# Side-chain replacements in a nanobody against a fungal Cx9C protein

## The starting interface

The starting design was a 122-residue nanobody (VHH) modelled against a largely helical site on mitochondrial Cx9C motif-containing protein 4 from Agaricomycetes.

Target sequence: MPKVRSIPQKSPPPQPTHSLLSQNPEACQTEACDLQSCLGKNTYTPEKCEHHLKRLYLCCQKMHKEGGDKAQSTACPQSNVVTRWLKDHP

Starting nanobody: QVQLQESGGGLVQAGDSLRLSCTTSGSGSSILAMGWFRQAPGEEREFGASIFFDGFTNYADSVKGRFTISRDNAKNTVYLQMNSLKAEDTAVYYCAALSVYPKRFSIAWSYWGQGTQVTVSS

Co-folded model of the target and the binder:
């Protein structure tokens, strides 16, 4: 897996039931990691990674629809950015 | 409309350290990453380092272990700390923003600063 170390490494532990203040903003981390890996391999040609961006933004959109206004993830931009991008890239 | 302004370049000796800064202004909500590229005389522009919106960093092999990219969101500033500088690090250093377009176009390094010269003498 590419480096995702600037965010907490969350691939292993089950979330403790009492970690509400540390709210795990880890939705869509696999998709973000895939995008970052692609961008690392395509530094000069980032447009080749558009399908990974779309996968990430679809995941972010699902998170917002299912979790409402309080859902968030460090992998996801604000809902209006995601919605606009997906509208422009059907 | 994102504008990037580099600063911190100059003339230093081999082995020295130098820190570059890149301040962003304007509406940049579509920015996935900030990066530093460099171009030595007669060479193609070369990737150096990048930092993603979530803090993930990436480095070219030629600078790994010597350069560190970081950011201060309160100041809208990205830094490149360059340690153990070598003559081969001499180049114009450019800050760039990796953006998503709101319409048909995909991801691109769409915004660039004017560049700041770094010269490392032996």

Residues were numbered sequentially along each chain, without an antibody numbering scheme. All structures and effects on binding were computed, and none was measured.

The binder's framework residues Phe37 and Phe47 lay against the target loop containing Thr43 and Tyr44. CDR2 covered the target helix bearing Gln36 and Leu39 and reached Ala75, while CDR1 met target Leu53. CDR3 spread across target Leu39, Pro46, Cys49, Glu50, Leu53 and Trp85, with Trp109 hydrogen-bonded to the backbone of target Thr43.

Each candidate carried two replacements and was compared with the incumbent, the best design up to that point, from which it was made.

## CDR3 and the neighbouring loops

The first candidate combined p.Leu98Phe and p.Val100Ser in CDR3. Leu98 had rested on target Leu39 and Pro46, and Val100 on target Leu53 and Trp85. The binder bearing both was predicted to engage the target far less tightly than the incumbent. It could not be placed reliably, so crowding by the ring and loss of nonpolar contact at the serine both remained conjectures.

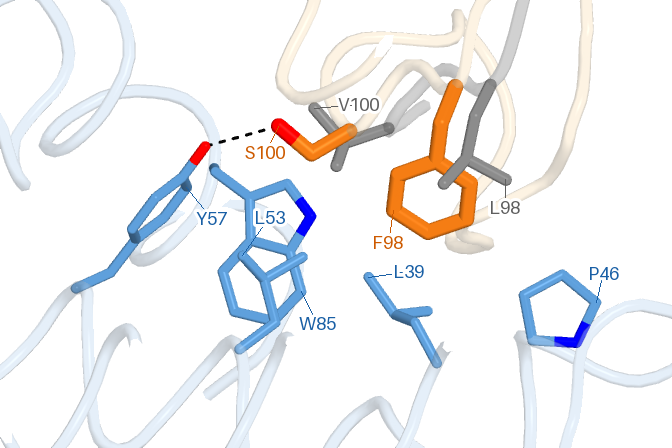
Replacements p.Leu98Phe and p.Val100Ser near target Leu39, Pro46, Leu53 and Trp85, with old side chains gray, new ones orange and target residues blue. The close-ups each come from a single predicted structure, whose polar contacts are dashed; a bond that most other predictions lack is treated as absent in the text.

In CDR1, p.Ser29Asn and p.Leu32Lys altered a serine that grazed target Val81 and a leucine that lay against target Leu53. The computed outcome was a large loss of engagement. No dependable binding geometry emerged, although a charge may have been ill suited to the nonpolar surroundings of position 32.

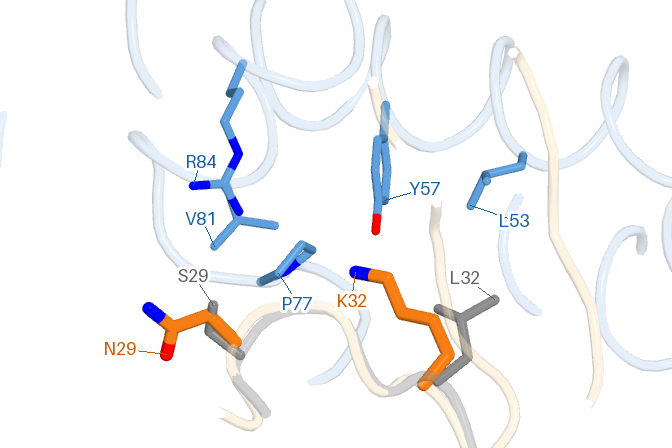
Replacements p.Ser29Asn and p.Leu32Lys, laid onto the incumbent's pose, near target Leu53, Tyr57 and Val81.

Next, p.Phe52Trp enlarged a CDR2 ring resting on target Gln36 and Leu39, while p.Arg104Gln changed a CDR3 residue without lasting target contact. Their predicted effect was to weaken binding greatly. Trp52 kept the same partners, Gln104 made none, and binder Ile107 exchanged target Cys49 for Leu39. The indole may have been too bulky, but the contacts did not explain so large a loss.

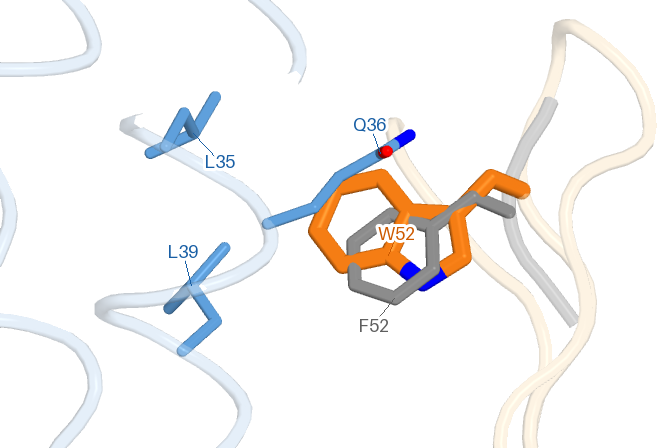
Replacement p.Phe52Trp beside target Leu35, Gln36 and Leu39.

Replacements p.Ser106His and p.Ala108Trp enlarged CDR3 residues that had, respectively, met target Glu50 and brushed Pro46. In the model, they left the binder holding the target much less tightly. His106 hydrogen-bonded to target Glu50 and Trp108 reached Glu47, but the binder moved and its Ile107 lost target Cys49. The added bulk plausibly unseated the loop.

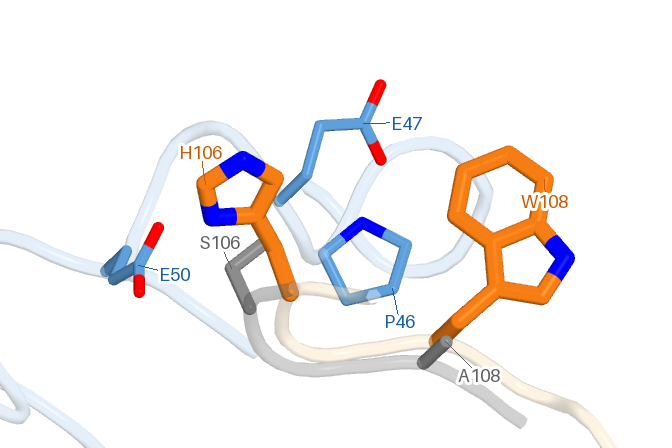
Replacements p.Ser106His and p.Ala108Trp near target Pro46, Glu47 and Glu50.

## The CDR2 face and the surface around target Pro46

The following candidate joined p.Phe56Tyr, at a CDR2 ring against target Gln36, with p.Ile107Leu, at a CDR3 residue against target Pro46, Cys49 and Leu53. Its predicted binding strength was higher than the incumbent's, and it became the new incumbent. Tyr56 added contact with target Leu21. Leu107 retained target Pro46 and Leu53 and formed a main-chain hydrogen bond with Glu47, although binder Ser106 left target Glu50. Leucine's different branching may have let the backbone settle closer, but either replacement could have been responsible.

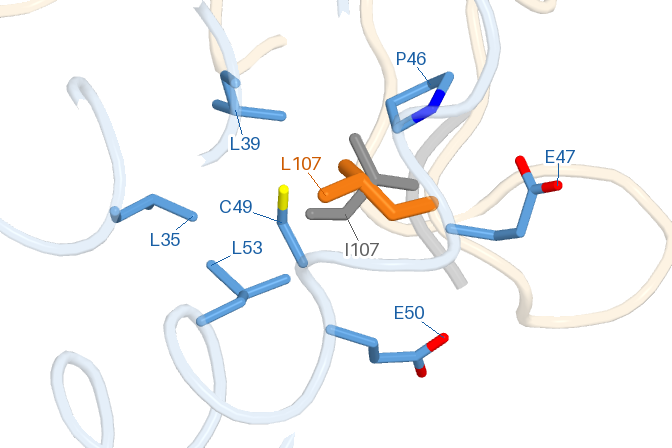
Replacement p.Ile107Leu among target Pro46, Glu47, Cys49 and Leu53.

Within CDR2, p.Phe52Leu reduced the side chain on target Gln36 and Leu39, and p.Gly55Arg added one where there had been no stable contact. Judged against the incumbent, the pair conferred improved predicted binding, and both were carried forward. Leu52 kept its partners, while Arg55 formed a salt bridge with target Glu26 and a hydrogen bond to Gln29. Binder Phe53 gained target Ala32, Leu35 and Leu56, as Asp54 gave up its hydrogen bond to target Gln36. The smaller leucine and the new charge pair may together have seated the loop more closely.

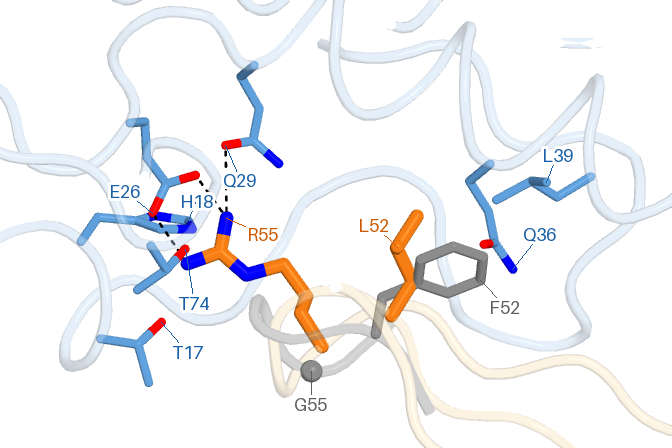
Replacements p.Phe52Leu and p.Gly55Arg, with the old binder laid onto the new pose, near target Glu26, Gln29, Gln36 and Leu39.

Leu32, now only skimming target Leu35, Leu53 and Tyr57, underwent p.Leu32His alongside p.Phe105Val, at a CDR3 residue with a backbone hydrogen bond to target His89. This binder was expected to engage the target less tightly than the incumbent. His32 hydrogen-bonded to target Tyr57 and touched Pro77, Val105 met target Glu47 instead of His89, and binder Ser106 gained target Trp85. These contacts apparently did not repay the added polarity at position 32 or the rearrangement of CDR3.

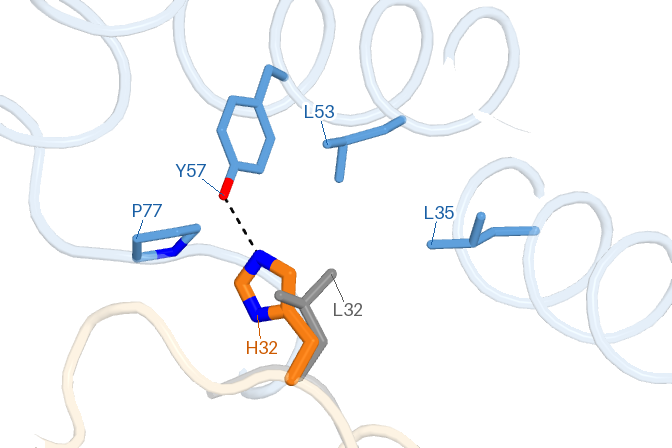
Replacement p.Leu32His near target Leu35, Leu53, Tyr57 and Pro77.

Replacement p.Tyr59Ile, at a CDR2 position without persistent contact, accompanied p.Leu107Asn. Leu107 had lain against target Pro46, Glu50 and Leu53, with backbone hydrogen bonds to Glu47 and Glu50. The modelled result was a large loss of engagement. Ile59 remained uninvolved, Asn107 only brushed that surface, and binder Phe53 lost target Ala32 and Leu35. An amide was probably a poor substitute for leucine on a largely nonpolar patch.

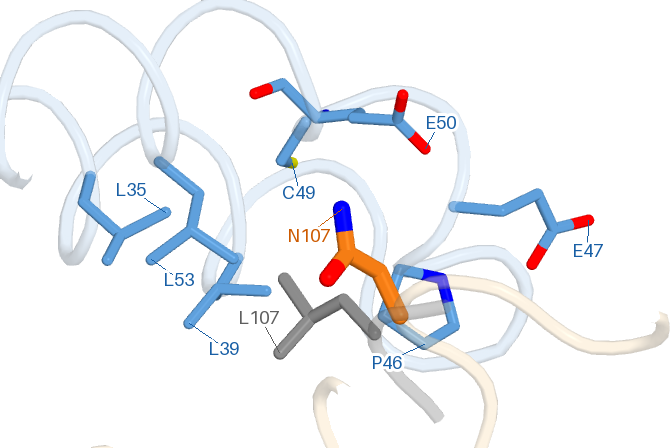
Replacement p.Leu107Asn near target Pro46, Glu47, Cys49, Glu50 and Leu53.

The same leucine was changed by p.Leu107Tyr, together with p.Tyr101Trp at a CDR3 residue that grazed target Arg84. The two were computed to weaken binding sharply. Tyr107 kept the side-chain partners and hydrogen-bonded to the backbone of target Pro46 and Cys49, but leucine's backbone bonds disappeared. Trp101 lightly touched target Trp85 and His89. The ring at 107 may have held the main chain away from the helix.

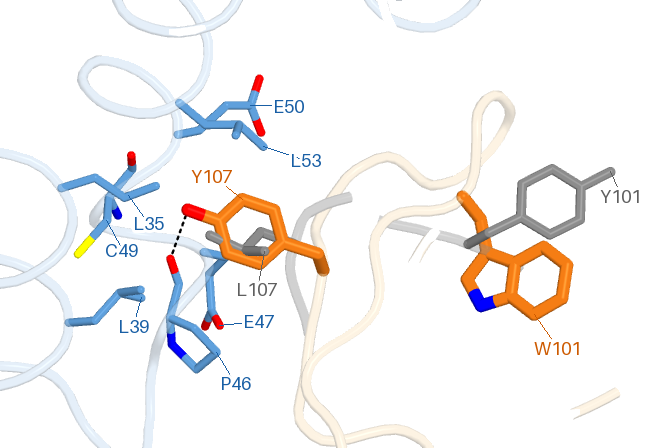
Replacements p.Tyr101Trp and p.Leu107Tyr, with target Pro46, Glu47, Cys49, Glu50 and Leu53 drawn.

## Contacts along the target helices

Replacements p.Leu32Gly and p.Asn58Asp affected light contacts, the leucine's with target Leu35, Leu53 and Tyr57 and the CDR2 asparagine's with target Gln36, Gly40 and Thr43. They left the binder much weaker in the prediction. No reliable complex was obtained, so the removal of a nonpolar side chain could not be distinguished from the addition of a charge as the cause.

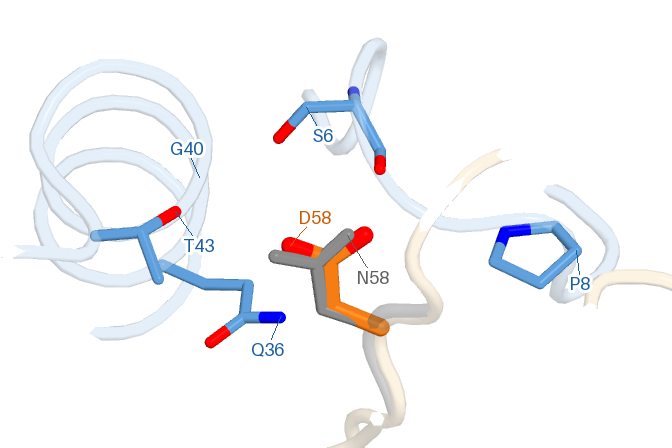
Replacement p.Asn58Asp, laid onto the incumbent's pose, near target Gln36, Gly40 and Thr43.

Replacement p.Leu107Tyr recurred at the contact with target Pro46, Glu50 and Leu53, now with p.Tyr56Met. Tyr56 had hydrogen-bonded to target Gln29 and rested on Ala32 and Gln36. Predicted binding strength was far below the incumbent's. The binder's placement was uncertain, but methionine lacked the hydrogen-bonding hydroxyl, and the recurrence strengthened the suspicion that tyrosine fitted poorly at 107.

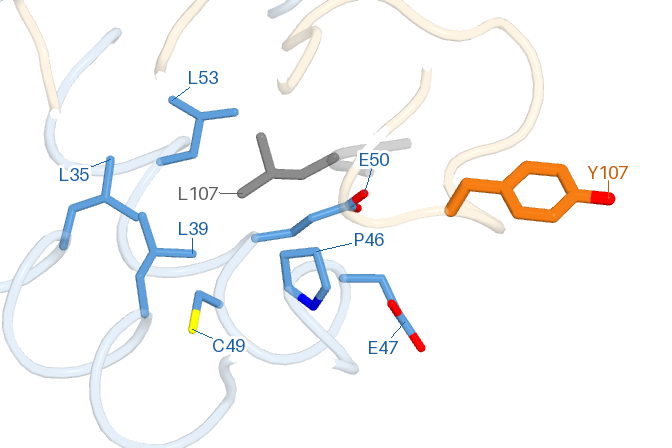
Replacement p.Leu107Tyr, laid onto the incumbent's pose, near target Pro46, Glu50 and Leu53.

In CDR3, p.Val100Ala shortened the residue on target Leu53 and Trp85, and p.Tyr101Phe removed the hydroxyl from the ring skimming target Arg84. Against the incumbent, they conferred essentially no change in computed binding, and neither was retained. Ala100 and Phe101 made only faint contacts. Binder Leu32, Pro102 and Lys103 gained contacts with target Leu53, His89 and Asp88, respectively, which perhaps compensated.

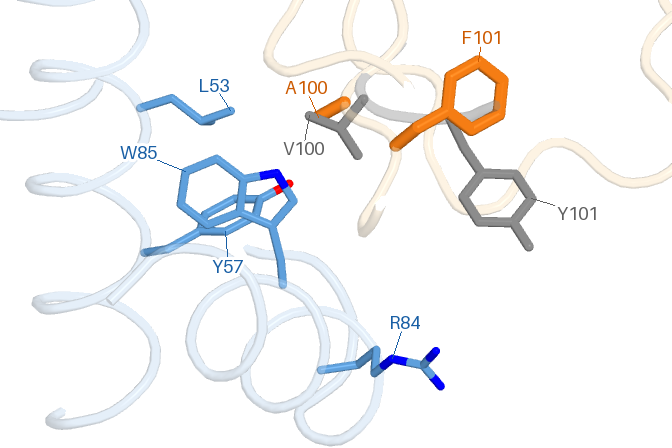
Replacements p.Val100Ala and p.Tyr101Phe near target Leu53, Tyr57, Arg84 and Trp85.

Replacement p.Phe53Leu changed the CDR2 ring spanning target Ala32, Leu35, Leu56 and Ala75, while p.Tyr101Glu introduced an acid near target Arg84. The resulting binder was predicted to engage the target less tightly than the incumbent. Of those partners, the new leucine kept only Ala75, and Glu101 found no lasting contact. Binder Arg55 gained a hydrogen bond to target Thr74, but leucine seemed too short to fill the space the ring had occupied.

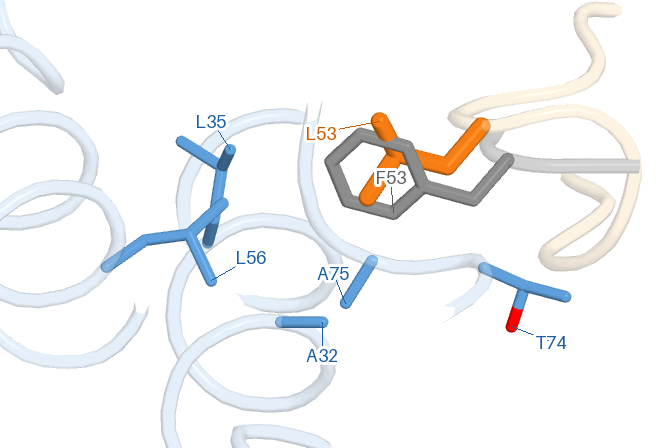
Replacement p.Phe53Leu near target Ala32, Leu35, Leu56 and Ala75.

Another candidate paired p.Leu32Ile, at the light contact with target Leu35, Leu53 and Tyr57, with p.Ser110Ala, at a CDR3 position without sustained contact. The computed outcome was an improvement, making this the incumbent. Ile32 brushed the same residues and Ala110 engaged none, so the contacts did not account for the gain.

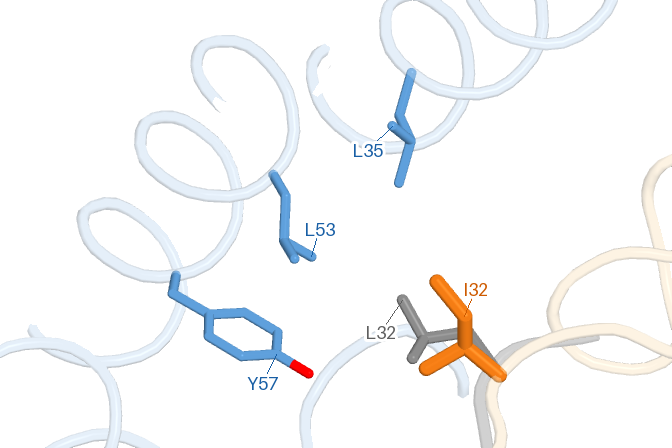
Replacement p.Leu32Ile near target Leu35, Leu53 and Tyr57.

## CDR2 beside target Thr74 and Ala75

Replacement p.Ser30Asn, at a CDR1 position with no regular partner, came with p.Phe53Gly, which removed the ring from target Ala32, Leu35, Leu56 and Ala75. Their modelled effect was to weaken binding greatly. Neither new residue held a contact, binder Leu52 lost target Leu39, and Arg55 lost its hydrogen bond to target Gln29. The ring had probably steadied its neighbours as well.

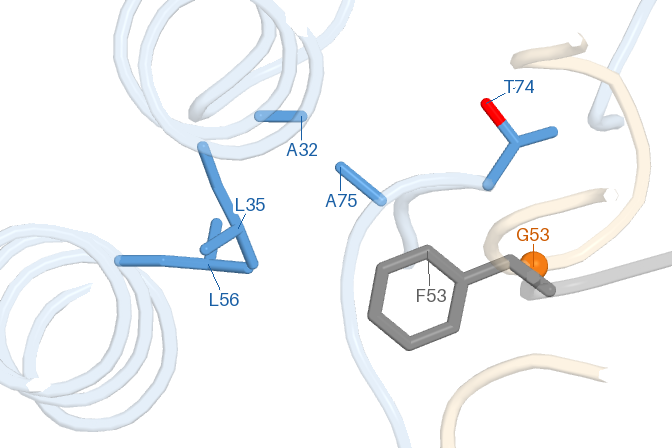
Replacement p.Phe53Gly near target Ala32, Leu35, Leu56 and Ala75.

Asp54, by then without a stable partner, underwent p.Asp54Thr, while p.Ala108Ser altered the residue grazing target Pro46. The pair left the binder holding the target far less tightly in the prediction. Ser108 still grazed Pro46, and Thr54 met target Ala75. The binder shifted, its Phe53 leaving target Ala32, Leu35 and Leu56 for Pro77, which plausibly outweighed a new hydrogen bond from binder Asn58 to target Gln36.

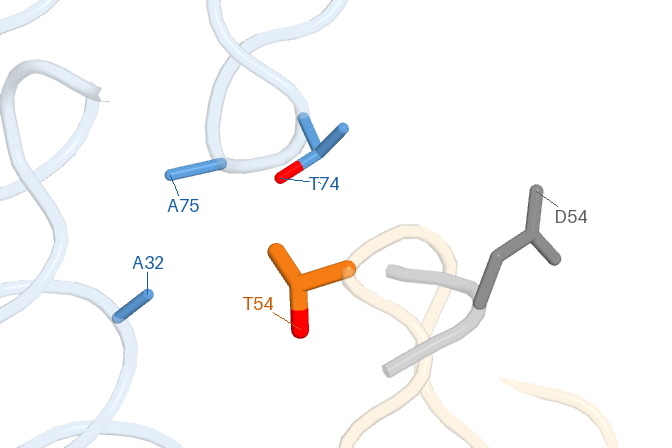
Replacement p.Asp54Thr, with the old binder laid onto the new pose, near target Ala32, Thr74 and Ala75.

Replacement p.Asp54Thr was also combined with p.Ala33Val in CDR1, where the alanine likewise had no lasting contact. Computed binding strength was much lower than the incumbent's. Val33 brushed target Leu39, and Thr54 lay against target Thr74 and Ala75. Binder Phe53 again lost target Ala32 and Leu35, and the salt bridge from Arg55 to target Glu26 broke. The repetition suggested that threonine drew CDR2 away from its better contacts.

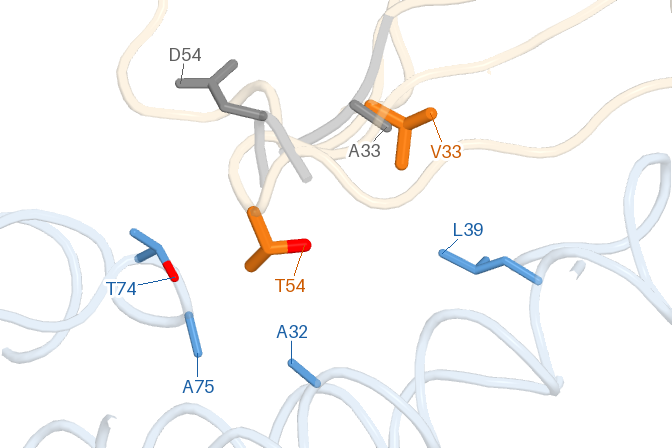
Replacements p.Ala33Val and p.Asp54Thr, with the old binder laid onto the new pose, near target Ala32, Leu39, Thr74 and Ala75.

Replacement p.Phe53Gly again removed the ring from target Ala32, Leu35, Leu56 and Ala75, this time alongside p.Pro102Thr at a CDR3 position without stable contact. Relative to the incumbent, the pair conferred diminished predicted binding. Gly53 only skimmed target Thr74, and Thr102 made no contact. Binder Leu52 and Arg55 again lost target Leu39 and Gln29, consistent with a supporting role for the ring. A new hydrogen bond from binder Asn58 to the backbone of target Gln36 may have softened the loss.

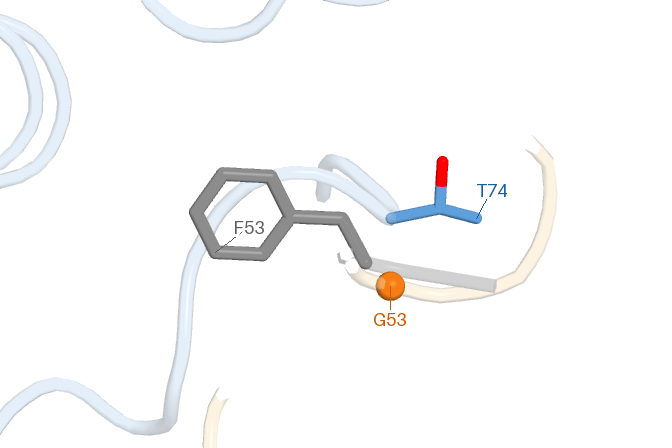
Replacement p.Phe53Gly, with the old binder laid onto the new pose, near target Thr74.

## The interface as a whole

The best design carried p.Leu32Ile, p.Phe52Leu, p.Gly55Arg, p.Phe56Tyr, p.Ile107Leu and p.Ser110Ala. It was predicted to bind far better than the starting nanobody, with a confidently modelled interface.

Final nanobody: QVQLQESGGGLVQAGDSLRLSCTTSGSGSSIIAMGWFRQAPGEEREFGASILFDRYTNYADSVKGRFTISRDNAKNTVYLQMNSLKAEDTAVYYCAALSVYPKRFSLAWAYWGQGTQVTVSS

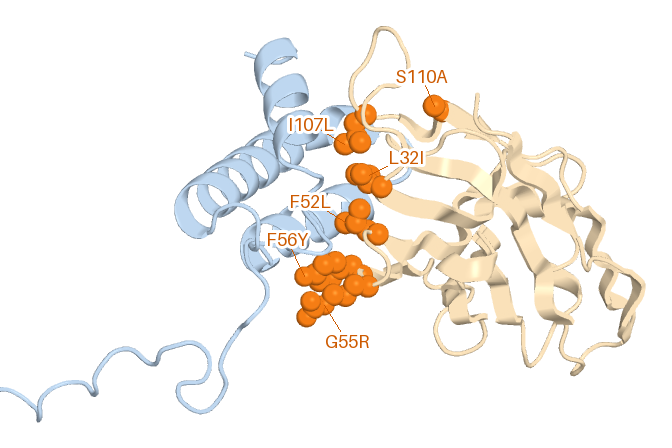
The final complex, with the target pale blue, the binder pale orange and the side chains that differ from the start as orange spheres.

Because replacements came in pairs, preferences at individual positions remained inferences. In CDR2, the predictions favored leucine at 52 against target Leu35, Gln36 and Leu39, and phenylalanine at 53 bridging target Ala32, Leu35, Leu56 and Ala75. Beside these, they favored arginine at 55 to pair with target Glu26 and tyrosine at 56 to hydrogen-bond with target Gln29.

In CDR3, they favored leucine at 107, resting on target Pro46 and Cys49 with its backbone bonded to Glu47. The best design also kept Leu98 on target Leu39 and Pro46, Val100 on target Leu53 and Trp85, and Ser106 and Tyr101 hydrogen-bonded to target Glu50 and Asp88, respectively. Phe37, Phe47 and Trp109, which were never varied, held the target loop at Thr43 and Tyr44. In CDR1, a branched nonpolar residue was preferred at 32.

The predictions disfavored candidates with a smaller residue at 53, threonine at 54, tryptophan at 52, asparagine or tyrosine at 107, added bulk at 106 and 108, or lysine, histidine or glycine at 32. New contacts were generally not favored when they came at the expense of the fit of binder Phe53 or Leu107.